The target is a DsrE family protein from Lactobacillaceae.

Target sequence: METKILLHVDQLDRIGEMTSNLTNLLNYRANHPDDHLAVIVVLNGDAIMATLTPSFREQVATFLQAPDVAFHACHNSLNSHGINPNQLQSGVEVVEAGVVDLAIQQDRGFRYIKP

Starting nanobody, numbered sequentially along the chain: QVQLQESGGGLVQAGGSLRLSCAASGRPLSEFMNGWFRKAPGKEREFVAAIFEDDDDTYYADSVKGRFAFSRDNAKNTVYLQMNSLKPEDTAVYYCVAIRLTPYNSDTIKVSYYWGQGTQVTVSS

Folding the sequences together gives this model.
């Protein structure tokens, strides 16, 4: 069984819930080895400010060690917050527009969840 | 616990300047990312500027870049927003924030988010 999850975070105070949800999904996957689970996290809005914080960077690096886990950062949100994409940690992918990326991934069968 | 108190708002003519202050009590602001957000009537609250923990790197919204300057005085536990070349579009309530992301356990993050009460800035044409 294959499940595709799309976590959309656009508020800073929801970053904690996103990390809890992703941890729960990875624990579920570890307990159900016959199931395939892929997760994309899309960051836009004010949540983009988290990408420069040490705790976020450390936790994301840990999450990215798992297969089929991806983090996408909205370029338009980086611009509106004055953040250069070159400042992002390795493994975080920049997408031109977060809302367009959400639509594209849903067309690929990713199920939308906003933590 | 962190308590934030803004000051320095007021009425100013277009092209003028104001300096906002945000004094903190309880904990050092250097432990936090500090930010300014603003809310105009009928609009969503929007990002204005941020200064990160310990490195004094500053970030600005495009609409204020080159006109506003964010600074921190750790000895006074206070951050400042110098606002120059003010426009009527800058009219809003300005909020100081302190934000800290910390490990909660090995796999999650706790977000601490403290807001000031806001200070009114009104720019007349």
């Amino acid at each position: 069984m294959e499940t595709k999850i799309l976590l959309h975070v656009d508020q800073l105070d929801r970053i904690g819930e996103m990390t809890s949800n992703l941890t729960n999904l990875l624990n579920y996957r570890a307990n159900h080895p016959d199931d395939h689970l892929a997760v994309i996290v899309v960051l836009n809005g004010d949540a983009i400010m988290a990408t420069l914080t040490p705790s976020f960077r450390e936790q994301v690096a840990t999450f990215l060690q798992a297969p089929d886990v991806a983090f996408h950062a909205c370029h338009n949100s980086l611009n509106s917050h004055g953040i250069n994409p070159n400042q992002l940690q390795s493994g975080v992918e920049v997408v031109e527009a977060g809302v367009v990326d959400l639509a594209i991934q849903q067309d690929r069968g990713f199920r939308y969840i906003k933590p | 616990q962190v308590q934030l108190q803004e000051s320095g708002g007021g009425l100013v003519q277009a092209g003028g300047s104001l300096r906002l202050s945000c004094a903190a009590s309880g904990r050092p602001l250097s432990e936090f990312m500090n930010g300014w957000f603003r809310k105009a009537p009928g609009k969503e609250r929007e990002f204005v500027a941020a200064i990160f923990e310990d490195d004094d790197d500053t970030y600005y919204a495009d609409s204020v870049k080159g006109r506003f300057a964010f600074s921190r005085d750790n000895a006074k536990n206070t951050v400042y927003l110098q606002m120059n070349s003010l426009k009527p579009e800058d009219t809003a309530v300005y909020y100081c924030v302190a934000i800290r992301l910390t490990p909660y356990n090995s796999d999650t993050i706790k977000v601490s988010y403290y807001w000031g009460q806001g200070t009114q800035v009104t720019v007349s044409s």

All structures and effects on binding are model predictions, untested by any assay.

## Variant 1: T102I+S106T+V111P

In the binder's CDR3, Thr102 and Ser106 graze the target's Ser55 and Gln59, respectively, and Val111 packs against its Asp13. Predicted binding after these mutations is much weaker, so the starting design remains the baseline. Pro111 shifts to target Gly16, and binder Thr108 loses target Ser20. Proline may distort the loop, outweighing a new backbone hydrogen bond from Thr106 to Gln59.

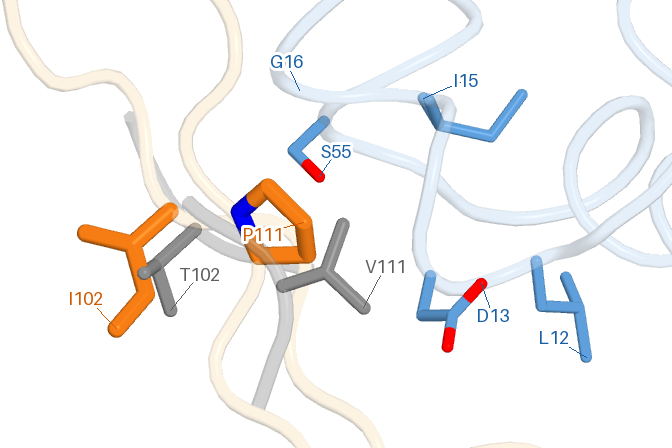
V111P and T102I near target Asp13, Gly16 and Ser55, with old side chains gray, new ones orange and target residues blue. Each close-up shows one of several predicted models, with close polar atoms joined by dashes; only those that persist from model to model count as bonds in the text.

## Variant 2: F52M+Y59N+L101F

In CDR2, Phe52 rests on target Leu52, while Tyr59 contacts target Leu52, Ile83 and Gln87, hydrogen-bonding to the last. CDR3's Leu101 meets target Ala50 and makes a backbone hydrogen bond to Ser55. Modelled binding after the three changes: sharply reduced. Asn59 trades tyrosine's contacts for a bond to the target's Gly82 backbone. Phe101 touches more residues, but binder Ile109 loses target Ile15, suggesting crowding.

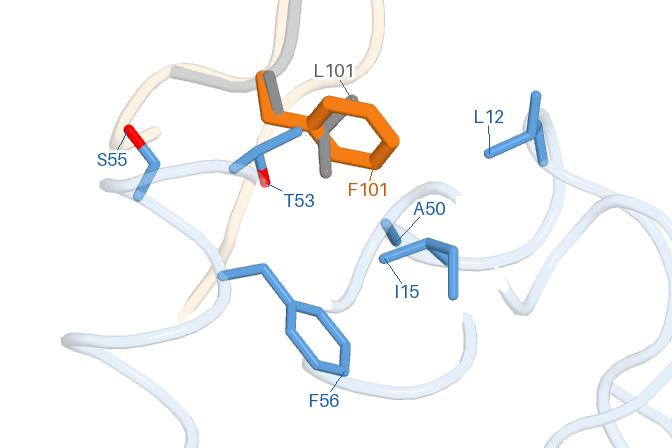
L101F beside target Leu12, Ile15, Ala50 and Thr53.

## Variant 3: Y59L+I109N

Tyr59 lies against target Leu52, Ile83 and Gln87. CDR3's Ile109 packs among target Ile15, Thr19, Phe56 and Gln59, with a backbone hydrogen bond to Thr19. In this binder, the pair is predicted to reduce binding greatly. No reliable complex emerges. Polar asparagine plausibly suits the partly hydrophobic site of Ile109 poorly, although Y59L may contribute.

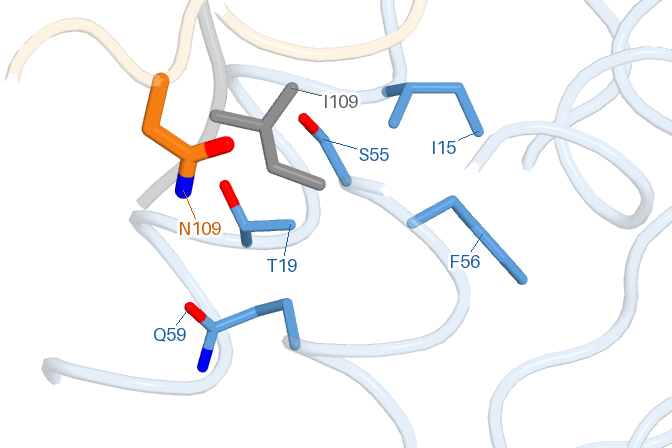
I109N overlaid on the baseline pose, near target Ile15, Thr19 and Phe56.

## Variant 4: F52M+L101R

Binder Phe52 covers target Leu52, and Leu101 sits by target Ala50 and Ser55. Binding after these mutations is expected to be far weaker. The model cannot place the binder with confidence. One possible cause is the cost of burying arginine's charge in largely nonpolar surroundings.

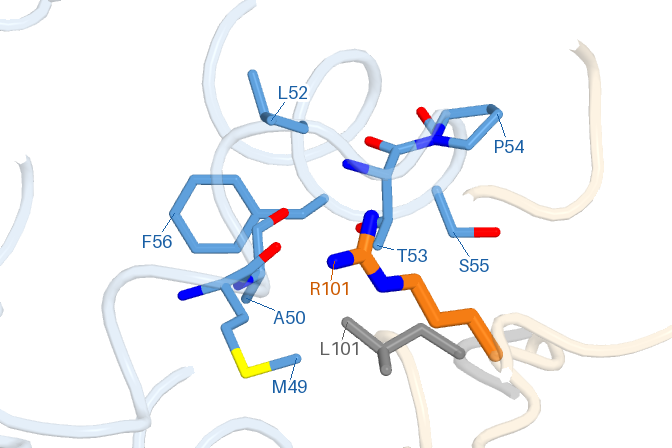
L101R overlaid on the baseline pose, near target Ala50, Ser55 and Phe56.

## Variant 5: E53V+S106Q

CDR2's Glu53 brushes target Pro54, and Ser106 brushes target Gln59. Computed binding after both changes: essentially unchanged, and the baseline stays. Neither new residue holds a steady contact, so both positions appear peripheral.

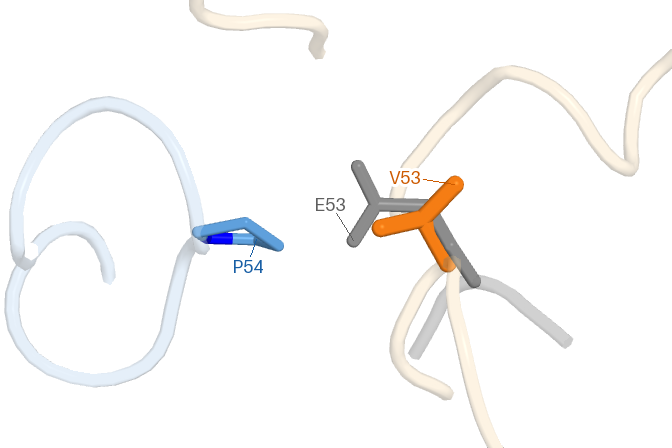
E53V near target Pro54.

## Variant 6: Y59A+L101H

Tyr59 supplies a ring and a hydrogen bond to target Gln87, while Leu101 packs against target Ala50. In the model, this combination reduces binding severely. The binder's position becomes uncertain. Alanine removes the ring and histidine brings polarity to a hydrophobic contact, so either could be responsible.

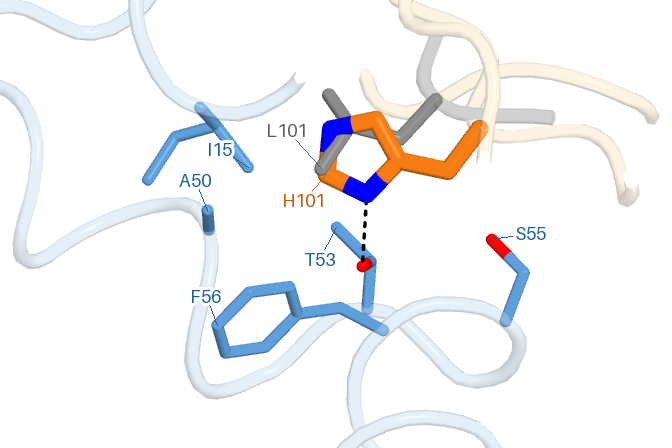
L101H with target Ile15, Ala50 and Phe56.

## Variant 7: T102S+D107G+T108I

Thr102 skims target Ser55. Further along CDR3, Asp107 packs on and makes a backbone hydrogen bond to target Thr23, and Thr108 contacts Thr19 and Ser20 on the same helix. Predicted binding after these mutations is stronger, and all three enter the baseline. Gly107 keeps the hydrogen bond, which needs no side chain, and Ile108 rests on Ser20. Shedding a charge or adding nonpolar surface may help, but the effects cannot be separated.

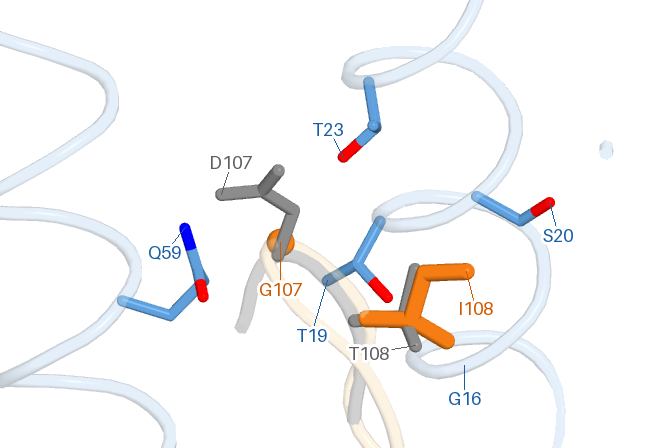
T108I and D107G beside target Thr19, Ser20 and Thr23.

## Variant 8: I99Y+L101P

CDR3's Ile99 just reaches target Leu12, and Leu101 bonds through its backbone to target Ser55. Expected binding after the two mutations: much reduced. No dependable pose is found. Proline lacks an amide hydrogen and restricts the backbone, which could disrupt the Ser55 bond, while tyrosine may be too bulky.

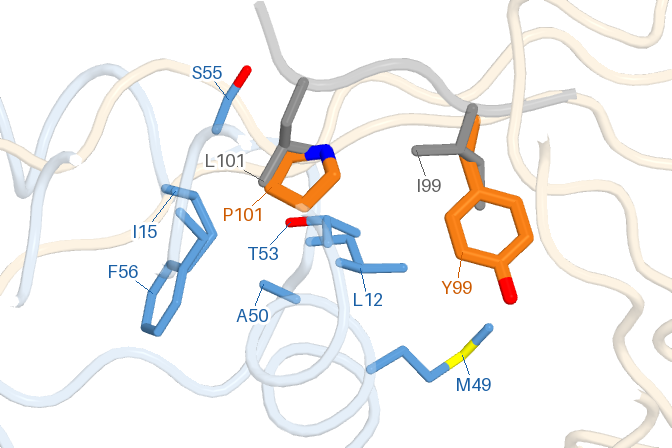
L101P and I99Y overlaid on the baseline pose, near target Leu12, Ala50 and Ser55.

## Variant 9: S102Y+V111M

Ser102 grazes target Ser55, and Val111 now packs against target Ile15. In this binder, the pair reduces predicted binding. Tyr102 adds no real contact. Met111 moves to target Leu12 and Asp13, while binder Ile109 exchanges target Phe56 for Ser55. The longer methionine may push the loop off its hydrophobic contacts.

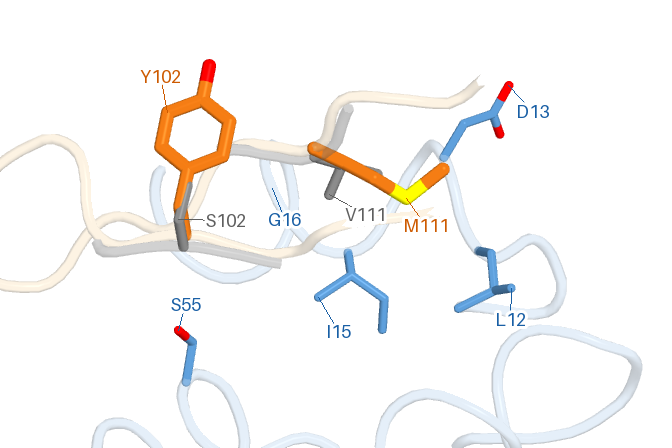
V111M and S102Y near target Leu12, Asp13, Ile15 and Ser55.

## Variant 10: F52W+G107A+V111L

Phe52 contacts target Leu52 and Thr53, Gly107 bonds to target Thr23, and Val111 meets target Ile15. Modelled binding after these changes is far weaker. The complex has no trustworthy arrangement. Every mutation adds volume, so crowding is plausible, though its location is unknown.

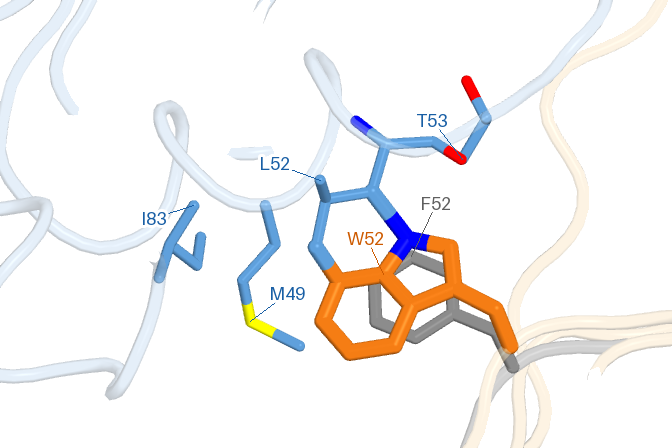
F52W with target Met49, Leu52 and Thr53.

## Variant 11: I99V+Y113L

Ile99 lightly touches target Leu12, while Tyr113, late in CDR3, packs against target Leu12 and Asp13. Predicted binding after both mutations: improved, making this the baseline. The replacements only skim those residues, but binder Leu101 gains target Phe56. Smaller side chains may let CDR3 settle more closely.

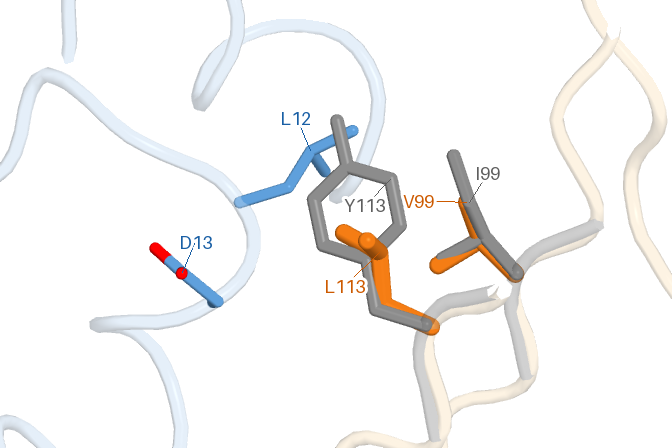
Y113L and I99V beside target Leu12 and Asp13.

## Variant 12: F52Y+Y59H+I108F

Phe52 and Tyr59 share target Leu52, with Tyr59 also reaching Ile83 and Gln87, while Ile108 lies on target Ser20. In the model, these mutations do not appreciably alter binding, and none is kept. Tyr52 and His59 hydrogen-bond to the backbones of target Met49 and Gly82, respectively, and binder Asp57 takes over bonding to Gln87. Phe108 adds target Thr23, but Ile109 loses target Phe56. Gains and losses seem to cancel.

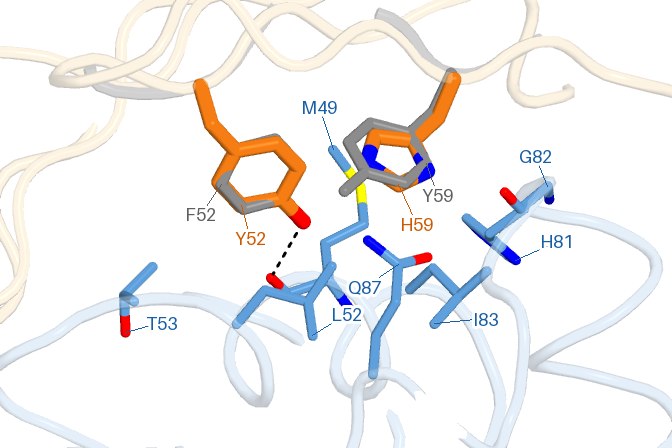
Y59H and F52Y near target Met49, Leu52, Gly82 and Gln87.

## Variant 13: E53R+Y59M+L101F

Glu53 grazes target Pro54, Tyr59 contacts target Leu52, Ile83 and Gln87, and Leu101 packs against target Ala50 and Phe56. Binding after these mutations is computed to be weaker. Arg53 finds no steady partner, and Met59 retains only Ile83. Phe101 reaches target Leu12, Ile15 and Thr53 but leaves Phe56, so its broader contact may be a poorer fit.

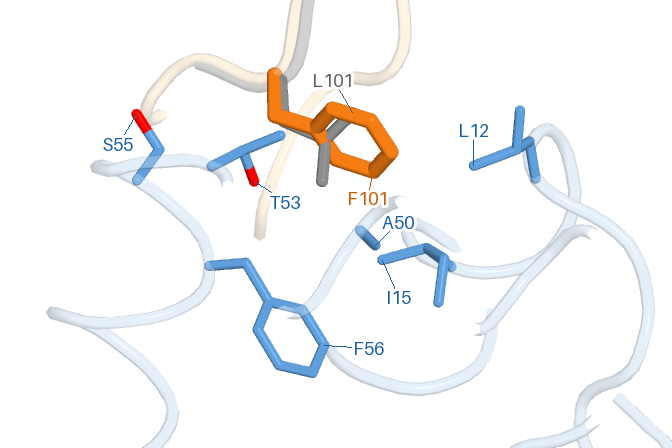
L101F among target Leu12, Ile15, Ala50 and Phe56.

## Variant 14: F52Y+I109K+V111L

Phe52 touches target Leu52, Ile109 engages target Thr19, Phe56 and Gln59, and Val111 meets target Asp13 and Ile15. Expected binding after the changes: greatly reduced. Lys109 loses Phe56 and the backbone bond to Thr19, Leu111 leaves Ile15, and binder Leu101 loses target Ala50. Tyr52 repeats its contacts from variant 12, so the CDR3 mutations are the likelier cause.

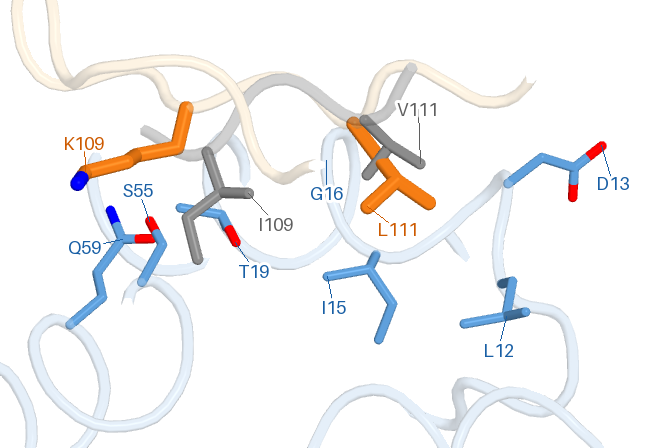
I109K and V111L near target Asp13, Ile15, Thr19 and Gln59.

## Variant 15: F52D+Y59V

Both binder rings, Phe52 and Tyr59, pack against target Leu52, and Tyr59 also holds Ile83 and Gln87. In this binder, replacing them is predicted to leave binding about the same, so the baseline stands. Asp52 still touches Leu52, and Val59 contacts only target Gly82. CDR1's Met33 gains target Leu52 and Thr53, perhaps compensating by using the vacated space.

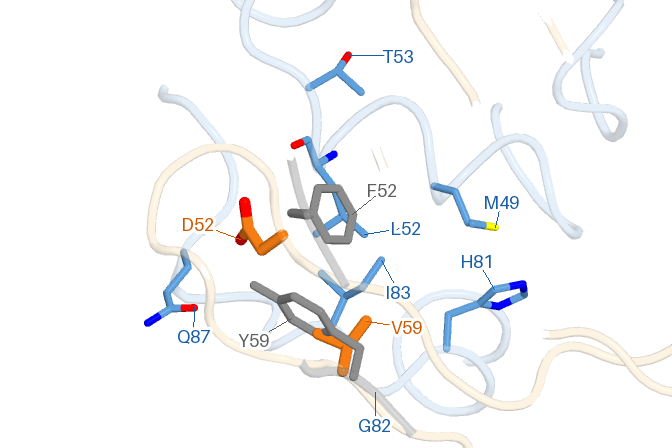
Y59V and F52D near target Leu52, Gly82 and Gln87.

## Variant 16: F52V+I109L

Phe52 rests on target Leu52, while Ile109 packs against target Thr19, Phe56 and Gln59. Modelled binding after these mutations is stronger, and both join the baseline. Leu109 preserves those contacts and the Thr19 backbone bond, and adds target Ser55. Val52 keeps Leu52, while binder Met33 again extends to target Leu52 and Thr53. Either adjustment could account for the gain.

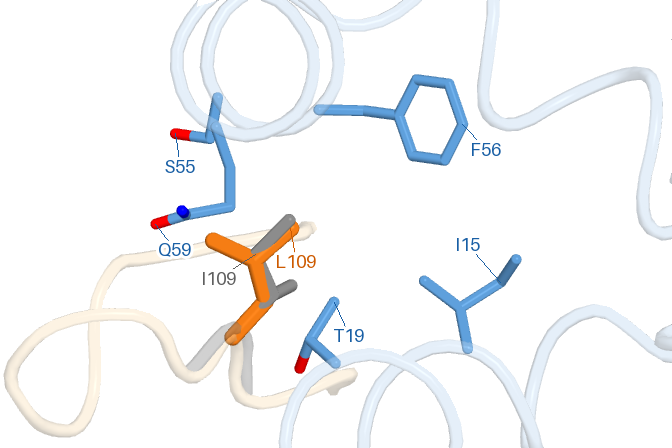
I109L among target Thr19, Ser55, Phe56 and Gln59.

## Variant 17: L109Y+L113V

Leu109 bridges target Thr19 and the helix carrying Ser55, Phe56 and Gln59, while Leu113 touches target Asp13. Predicted binding after the pair: sharply reduced. Val113 keeps its contact, but Tyr109 loses Thr19 and Phe56, and binder Leu101 loses target Ala50. The ring is probably too large for the space between the helices.

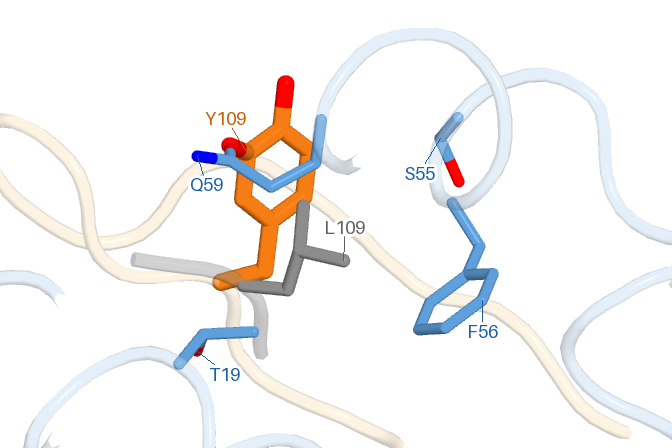
L109Y near target Thr19, Ser55, Phe56 and Gln59.

## Variant 18: Y59A+L101F+G107T

Tyr59 contacts target Leu52, Ile83 and Gln87, Leu101 packs against target Ile15, Ala50 and Phe56, and Gly107 bonds to target Thr23. In this binder, the three mutations reduce computed binding. Thr107 adds a second bond to Thr23 and reaches target Phe63. However, Ala59 only grazes the target and Phe101 again leaves Phe56, losses that apparently outweigh the gain.

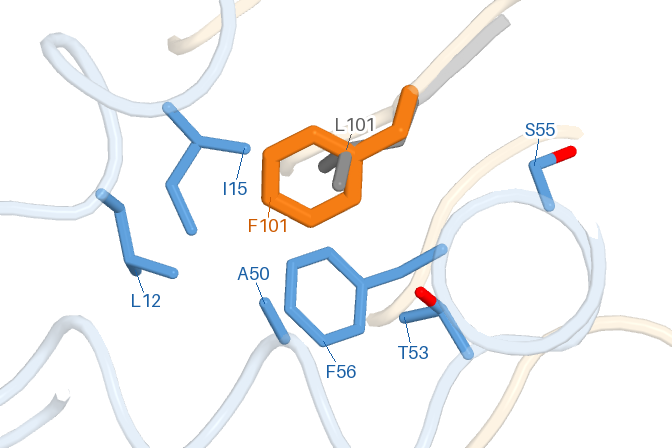
L101F beside target Ile15, Ala50, Thr53 and Phe56.

## What the target wants from a binder

The best design is variant 16, which carries F52V+I99V+T102S+D107G+T108I+I109L+Y113L and is predicted to bind far better than the start, with a confidently modelled interface.

Final sequence: QVQLQESGGGLVQAGGSLRLSCAASGRPLSEFMNGWFRKAPGKEREFVAAIVEDDDDTYYADSVKGRFAFSRDNAKNTVYLQMNSLKPEDTAVYYCVAVRLSPYNSGILKVSLYWGQGTQVTVSS

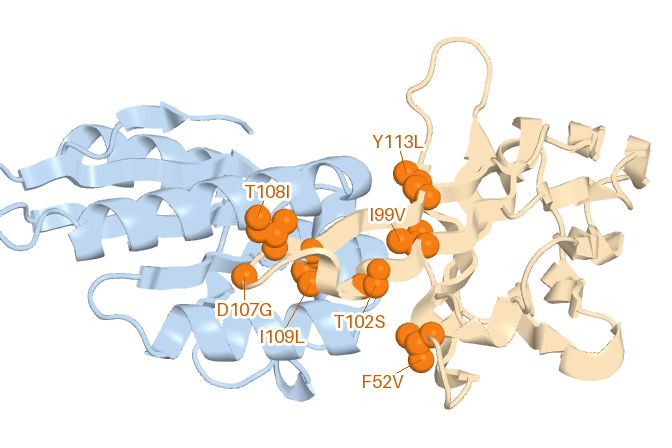
The final complex, with the target pale blue, the binder pale orange and mutated side chains as orange spheres.

The predictions favor medium-sized aliphatic side chains at the heart of CDR3. Leu101 and Leu109 both pack against target Phe56, and Val111 covers target Asp13 and Ile15. Backbone hydrogen bonds run from binder positions 101, 107 and 109 to target Ser55, Thr23 and Thr19, respectively. Every variant that replaces Leu101 or Val111, or puts a polar, charged or aromatic residue at 109, lowers predicted binding, although each also carries other mutations.

Around this core, the model favors Val99 with Leu113, and Gly107 with Ile108 and Ser102, supported only as groups. Binder positions 53, 102 and 106 make little contact.

On the other side of the interface, binder Met33 and framework residues Phe37 and Phe47 surround target Met49. A small residue at binder position 52 appears to let Met33 reach target Leu52. Tyr59 supplies packing and a hydrogen bond to target Gln87, and no variant replacing it improves on its baseline, though two match it. Overall, the predictions favor a close nonpolar fit with intact backbone bonds, and argue against added bulk, charge or proline in the CDR3 core.